Side-chain replacements in a minibinder against the chaperone NapD

The surface that this binder covered on the bacterial chaperone NapD was built mostly from β-strands. It offered valine, leucine, isoleucine and tyrosine side chains for nonpolar packing, along with several glutamates. The binder, 67 residues long, laid two helices across it.

Target sequence: MSRELHVSSLILQVMPPKMASVRQQILSFGNAELSVNDESKLVVVLEGPTEQAILATMDKINALKGVISTAMVYHQCEQLEEEEQ

Starting binder sequence: SPRVASRRQFLFNFAVVVFRALKELFGQSVKSIRKFLRRLIKKLAKRLGLDMSDAEIEAMISRAQAQ

The two are predicted to dock like this:
Amino acid sequence: MSRELHVSSLILQVMPPKMASVRQQILSFGNAELSVNDESKLVVVLEGPTEQAILATMDKINALKGVISTAMVYHQCEQLEEEEQ
Amino acid sequence: SPRVASRRQFLFNFAVVVFRALKELFGQSVKSIRKFLRRLIKKLAKRLGLDMSDAEIEAMISRAQAQ
Repeated sequence: MSRELHVSSLILQVMPPKMASVRQQILSFGNAELSVNDESKLVVVLEGPTEQAILATMDKINALKGVISTAMVYHQCEQLEEEEQ
Repeated sequence: SPRVASRRQFLFNFAVVVFRALKELFGQSVKSIRKFLRRLIKKLAKRLGLDMSDAEIEAMISRAQAQ
């Protein structure tokens, strides 16, 4: 069984009054790093074991109140090991 | 080691993309970008099993900035 590290950069458009709430909720997912933001835009870096895990987190982000749009601008995968243990 | 080299290349490529996006699309300061990348690279290096010193991380960020 392959073990992978997937890393993606997302650009979010966020309603300015909701930025703080959006940041807090995304951080609670546990697999995200956030840039400093400007008024309405935020870069989120996600990591996960599969592309599906990344896409699932992206779906959760897109559903947050205040998130206008999400776009994946970069995705990269690295092989960790063929088998755990 | 081929695996170490591949994983270092992975981090470098990622740093280049993130640096460029934050600088060109969001107009972030170099200081702010470097602070974010230090945290990010340190976390990812650990996930990849890479033993990178703070000096090596700074060097990687500087190389990414120069791209």

All structures and binding effects described here came from computational prediction, not from measurement.

In the starting model, the binder's first helix ran from S6 and R7, near target E78, through F10, F14 and L22 to F26, near target K41 and V43. Binder Q28, in the connecting loop, touched target V36. The second helix placed F36, L40, L44 and L48 against the strands and paired R39, K43 and R47 with the target's E33 and E47. Each step modified the current lead, meaning the best design up to that point, and was compared with it.

1. With R7→F in the first helix, predicted binding was essentially unaffected. The arginine had rested against target E78 and L80 and hydrogen-bonded to the backbone of Q79 and L80. Phenylalanine kept the packing without the hydrogen bonds, while binder R3 gained contact with target E81. Those bonds therefore seemed dispensable or easily offset. The starting design remained the current lead.

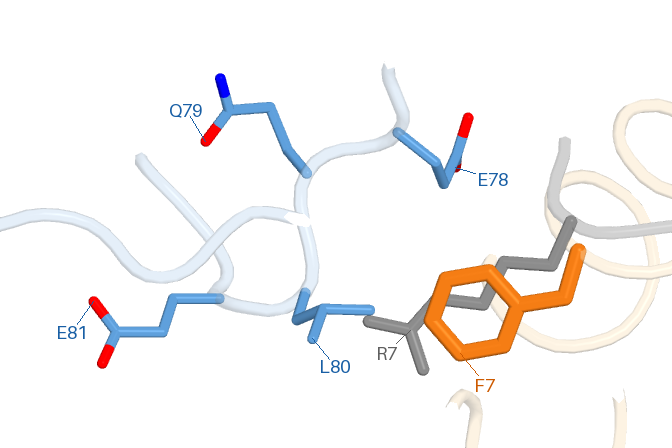
Binder R7→F beside target E78, Q79, L80 and E81, with the old side chain in gray, the new one in orange and the target's residues in blue. Throughout, dashed lines are the polar contacts of just the one model drawn; only those that persist from model to model count as bonds in the text.

2. Predicted binding of the target after F26→L improved greatly. At the end of the first helix, phenylalanine had contacted target I11, K41, L42 and V43. Leucine held on to K41, L42 and V43, and its neighbor, binder L25, took over I11. The smaller, more flexible hydrophobic side chain probably let this end of the helix settle better. This variant became the current lead.

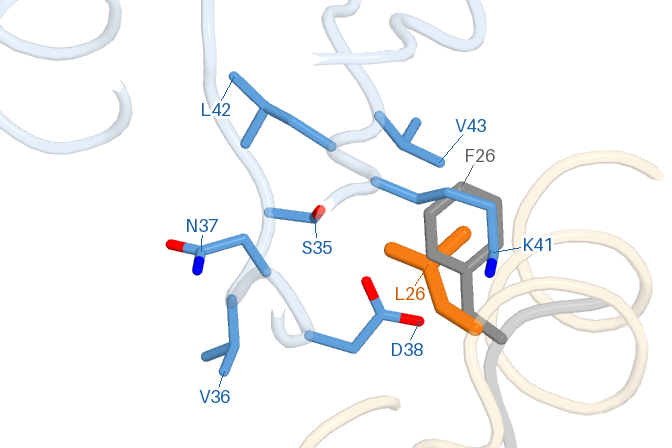
Binder F26→L with target K41, L42, V43 and the loop from S35 to D38.

3. Per the model, L48→Y in the second helix probably impaired recognition of the target severely. Tyrosine kept leucine's contacts with target L5 and E78 and also reached L80, but binder F10 lost its hold on target C77 and E78. The larger ring may have gained its contact by crowding the first helix. L48 was kept.

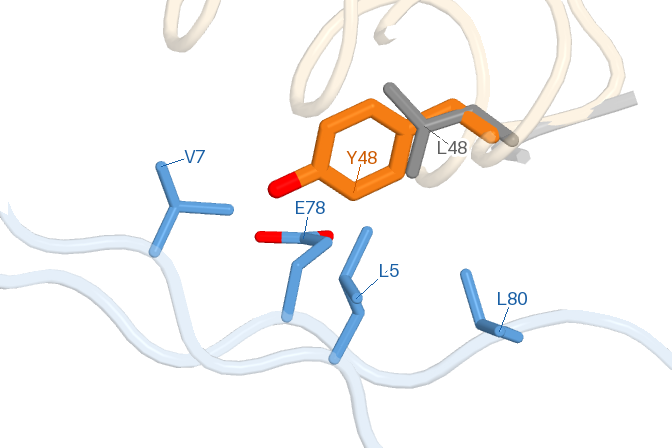
Binder L48→Y among target L5, V7, E78 and L80.

4. When L26→W was combined with S32→I, predicted binding suffered heavily. Tryptophan reached target I11 and D38 but gave up V43. In the second helix, isoleucine turned serine's marginal contact with target V36 into real packing, while binder Q28 lost V36 and binder L22 lost target S35. Excess bulk at position 26 would agree with step 2, although the replacements were not separated. Neither was kept.

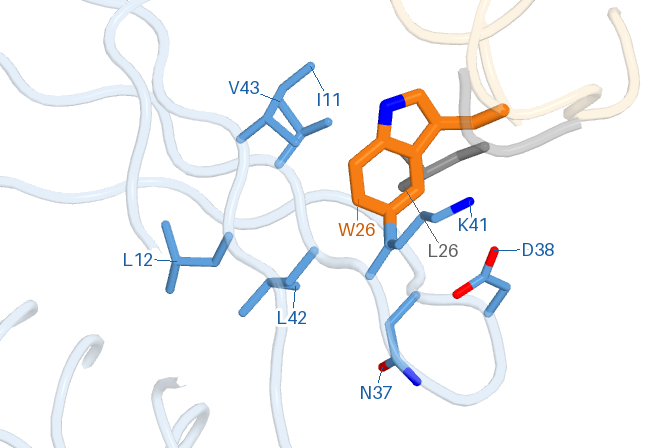
Binder L26→W with nearby target residues, including I11, D38, K41, L42 and V43.

5. Modelled binding after L22→Y and R39→H deteriorated sharply. In the first helix, tyrosine retained leucine's contact with target S35 but lost V43. In the second, the shorter and mostly neutral histidine exchanged arginine's salt bridge to target E33 for a hydrogen bond and packing, and no longer bonded to the backbone of L34. Binder L26 also lost target L42. Either replacement could have contributed, and the pair was dropped.

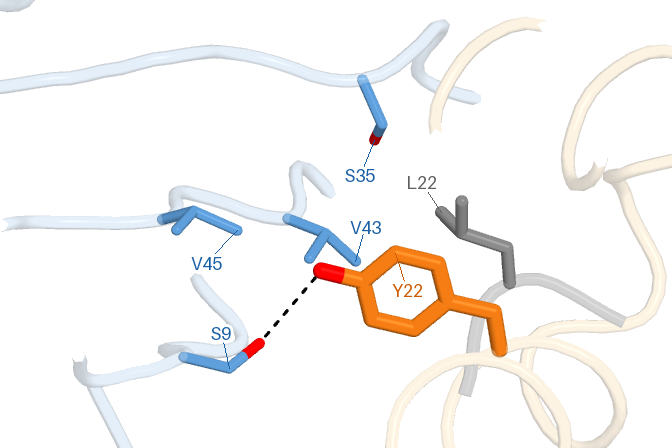
Binder L22→Y with target S9, S35, V43 and V45.

6. By the model's account, L22→Y alone probably impaired recognition by a large margin. Here tyrosine touched both target S35 and V43, as leucine had, but binder L26 again lost target L42. The ring may have been too large to fit without shifting the end of the helix. Tyrosine was thus sufficient for a large penalty, which left the effect of R39→H unresolved. L22 stayed.

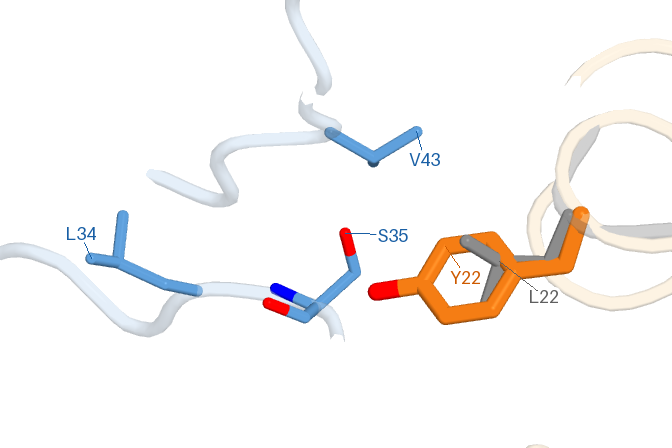
Binder L22→Y beside target L34, S35 and V43.

7. In the case of Q28→G, in the binder's loop, predicted binding suffered. Glutamine had leaned on target V36, whereas glycine made no consistent contact. Nearby, binder L26 traded target L42 for N37. Removing the side chain took away packing surface, and glycine's flexibility may also have loosened the loop. The current lead was unchanged.

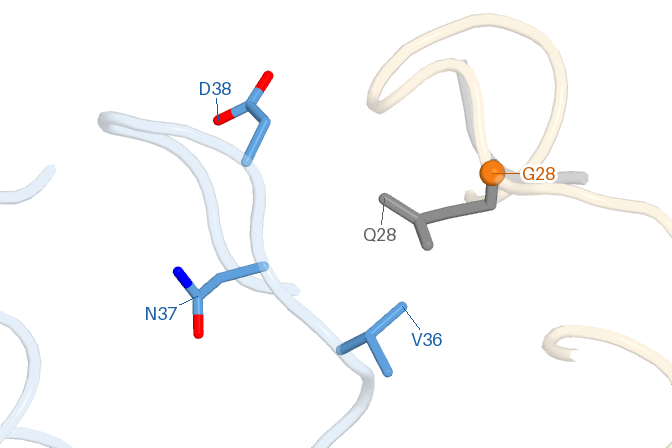
Binder Q28→G next to target V36, N37 and D38.

8. Computed binding after R3→A and F36→A remained comparable. Binder position 3 only grazed the region around target E78 and E81, before and after. F36, however, had covered target E33, L34, S35 and V45, and alanine kept none of these. Binder K43 also lost its salt bridge to target E47, and binder L26 shifted from target L42 to N37. New hydrogen bonds to target Q76, from binder N13 and the F10 backbone, may have compensated, but the contacts did not fully explain the tolerance. The pair was not adopted.

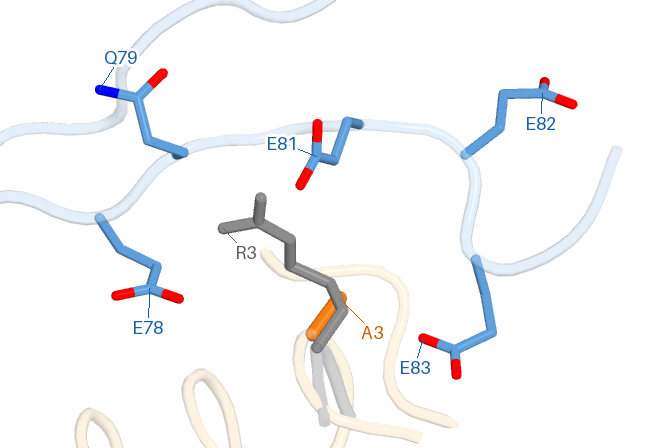
Binder R3→A near target E78, Q79, E81, E82 and E83.

9. According to the model, N13→Y in the first helix probably impaired recognition. Both asparagine and tyrosine merely brushed target Y74 and Q76, so the aromatic ring added no firm packing. The contacts gave no reason for the decline. N13 was retained.

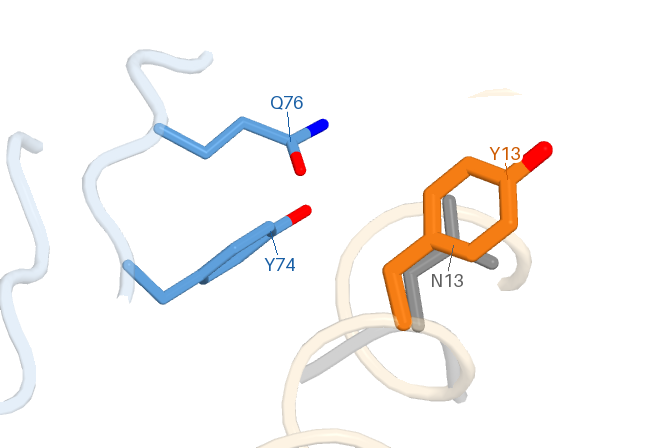
Binder N13→Y beside target Y74 and Q76.

10. As for F10→H, predicted binding was about the same. In the first helix, phenylalanine had lain against target V7, Q76, C77 and E78. Histidine gave up V7 and C77 but stayed against Q76 and E78 and hydrogen-bonded to both. Target E78 also lost its hydrogen bond from binder S6 and its packing with binder R7. The polar ring's new bonds plausibly balanced these losses. The current lead kept F10.

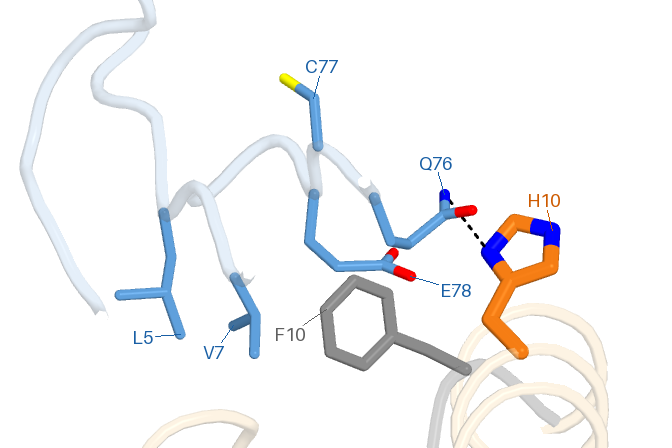
Binder F10→H among target L5, V7, Q76, C77 and E78.

11. Predicted binding after F10→Y deteriorated greatly. Tyrosine preserved phenylalanine's packing and added a hydrogen bond to the backbone of target Q76. Binder S6 lost its bond to target E78, but that had also happened with histidine at no net cost. The contacts thus left the result unexplained, though the longer side chain may have fitted poorly in a confined site. The replacement was discarded.

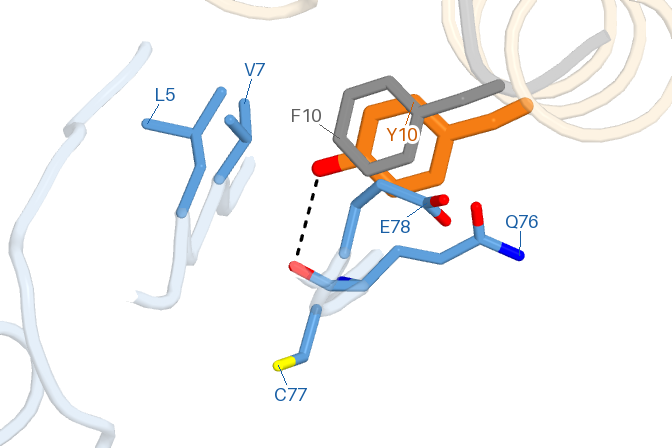
Binder F10→Y among target L5, V7, Q76, C77 and E78.

12. Per the model, V18→R in the first helix probably weakened recognition. Valine had made only glancing contact with target S9 and V45. Arginine hydrogen-bonded to target S9 and Q76, and the binder's F10 backbone also bonded to Q76, while binder L22 lost target S35. Fitting a long, charged side chain here without a salt bridge may have cost more than the hydrogen bonds returned. V18 stayed.

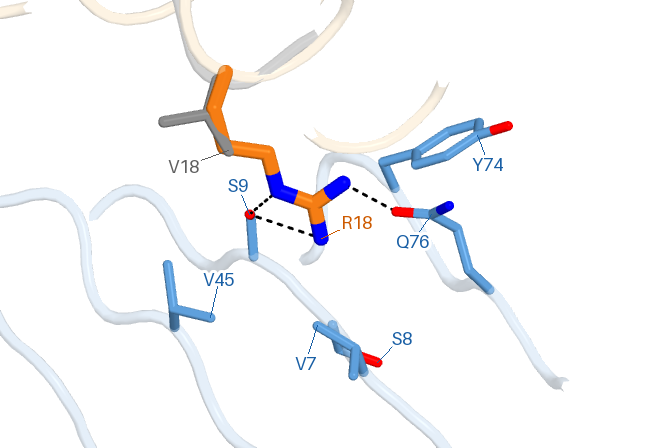
Binder V18→R with target V7, S8, S9, V45, Y74 and Q76.

13. With R47→P and L48→M together in the second helix, modelled binding suffered. Arginine had rested against target L5 and formed a salt bridge with E47, whereas proline only skimmed L5 and L80. Methionine kept leucine's contacts with target L5 and E78. Binder K43 also lost its bridge to target E47, and binder S6 its bond to target E78. Proline, which removed a charge and tends to disrupt helices, was the likelier cause, but it was not tested alone. Neither was kept.

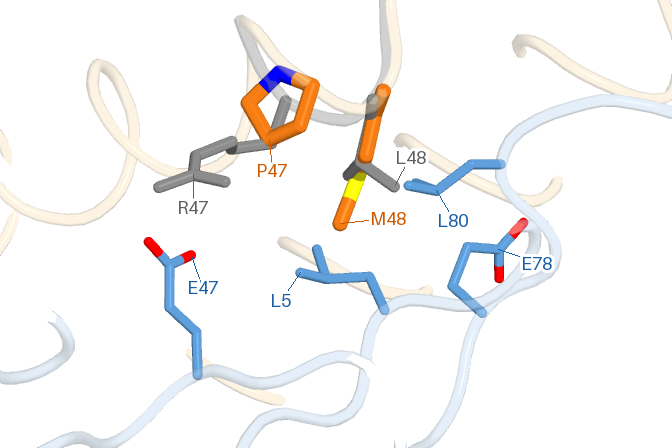
Binder R47→P and L48→M with target L5, E47, E78 and L80.

14. Predicted binding of the target after S6→R improved. Near the start of the first helix, serine's hydrogen bond to target E78 gave way to a salt bridge. A long, positively charged side chain probably suited this glutamate-rich stretch of NapD better than a short, neutral one. R6 joined L26 in the current lead.

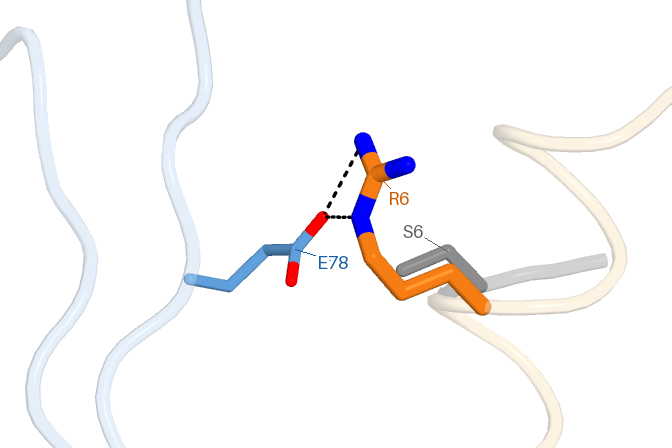
Binder S6→R beside target E78.

15. The model suggested that L25→I probably left recognition intact. Late in the first helix, isoleucine kept leucine's contact with target I11 and added one with K41. The side chains are alike in size and hydrophobicity, and the extra contact brought no evident advantage. The replacement was not carried forward.

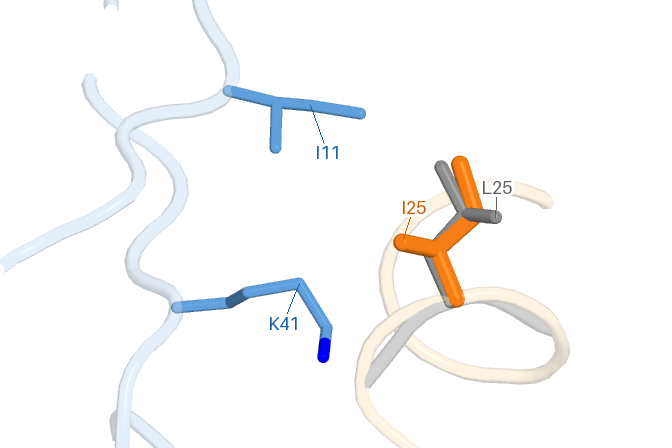
Binder L25→I with target I11 and K41.

16. When L25→D was paired with L40→V, predicted binding improved. Aspartate still touched target I11 and gained a backbone hydrogen bond with K41, whose positive charge may also have favored an acidic neighbor. In the second helix, the shorter valine kept target E33 but released V45. Binder V17 and A21 gained target V73 and I11, respectively, while binder F14 lost target S9 and Y74, and binder K43 lost its packing against target E33. This pattern suggested a modest reseating of the helices, for which neither replacement could be credited alone. Both entered the current lead.

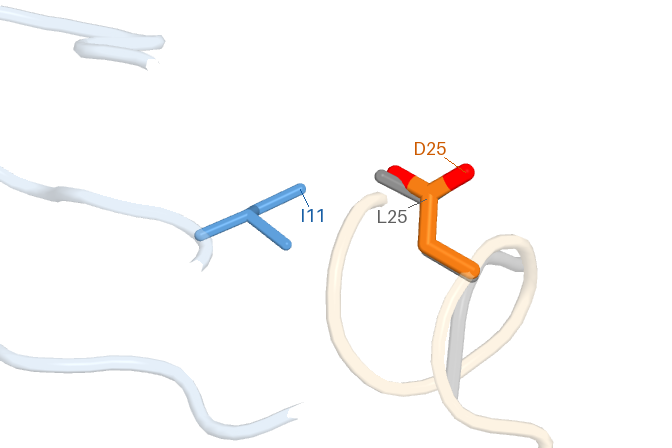
Binder L25→D beside target I11.

17. Computed binding after F14→T in the first helix remained comparable. Phenylalanine's packing against target V7 and V45 was replaced by a hydrogen bond from threonine to Q76. Binder N13 also bonded to target Q76, and binder K43 regained packing with target E33 and a salt bridge with E47. These gains apparently made up for the missing ring. The current lead kept F14.

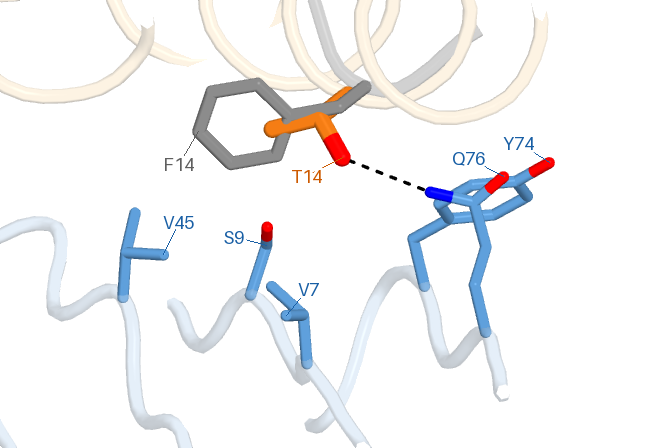
Binder F14→T among target V7, S9, V45, Y74 and Q76.

18. Per the model, V18→G together with Q28→Y probably impaired recognition severely. Glycine lost valine's faint contact with target S9, while tyrosine in the loop kept target V36 and added a hydrogen bond to its backbone. Binder N13, V17 and A21 lost target Y74, V73 and I11, respectively, although binder F14 and K43 gained contacts with target Y74 and E33. Glycine may have destabilized the first helix, but a cost from the bulky tyrosine could not be excluded. Both were dropped.

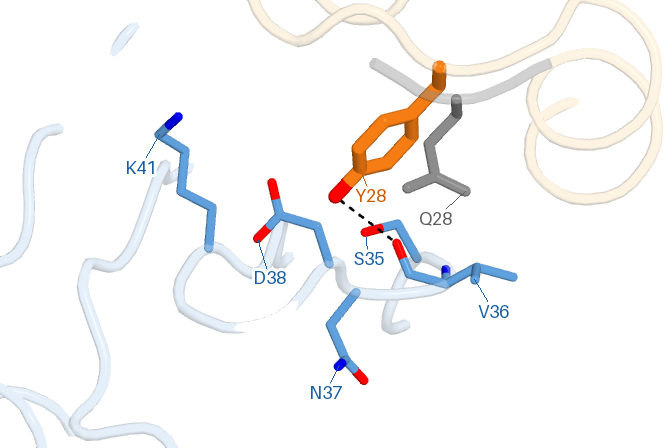
Binder Q28→Y with target S35, V36, N37, D38 and K41.

The best design overall came from step 16 and carried S6→R, L25→D, F26→L and L40→V. Its predicted binding was far better than that of the start, and its interface was modelled with confidence.

Final binder sequence: SPRVARRRQFLFNFAVVVFRALKEDLGQSVKSIRKFLRRVIKKLAKRLGLDMSDAEIEAMISRAQAQ

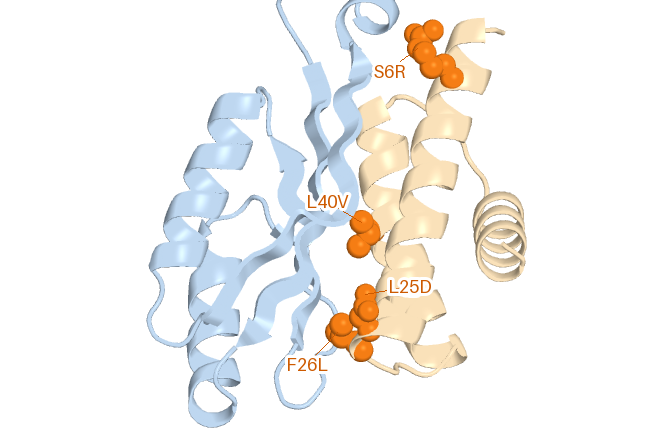
The whole final complex, with the target in pale blue, the binder in pale orange and the side chains that differ from the start as orange spheres.

Taken together, the predictions favored moderately sized hydrophobic side chains over NapD's strands and positive charges facing its glutamates. Leucine was preferred at binder positions 22 and 26, around target V43, and at 48, beside target L5. Position 10 accepted phenylalanine or histidine near target Q76 and E78, and position 28 did better with glutamine than with glycine against target V36. Binder R6 was favored opposite target E78, while R39, K43 and R47 maintained salt bridges to target E33 or E47, though their separate worth was untested. Binder D25 and V40 were favored as a pair. Binder R7, F14 and F36 lay in the interface but appeared replaceable when other contacts formed.

The predictions argued against tyrosine at binder positions 10, 13, 22 and 48, aromatic bulk at 26, and arginine at 18. Less certainly, they also disfavored proline or glycine within the helices. Several disfavored replacements added contacts of their own, so what this target seemed to reward was a side chain that fitted well with its neighbors.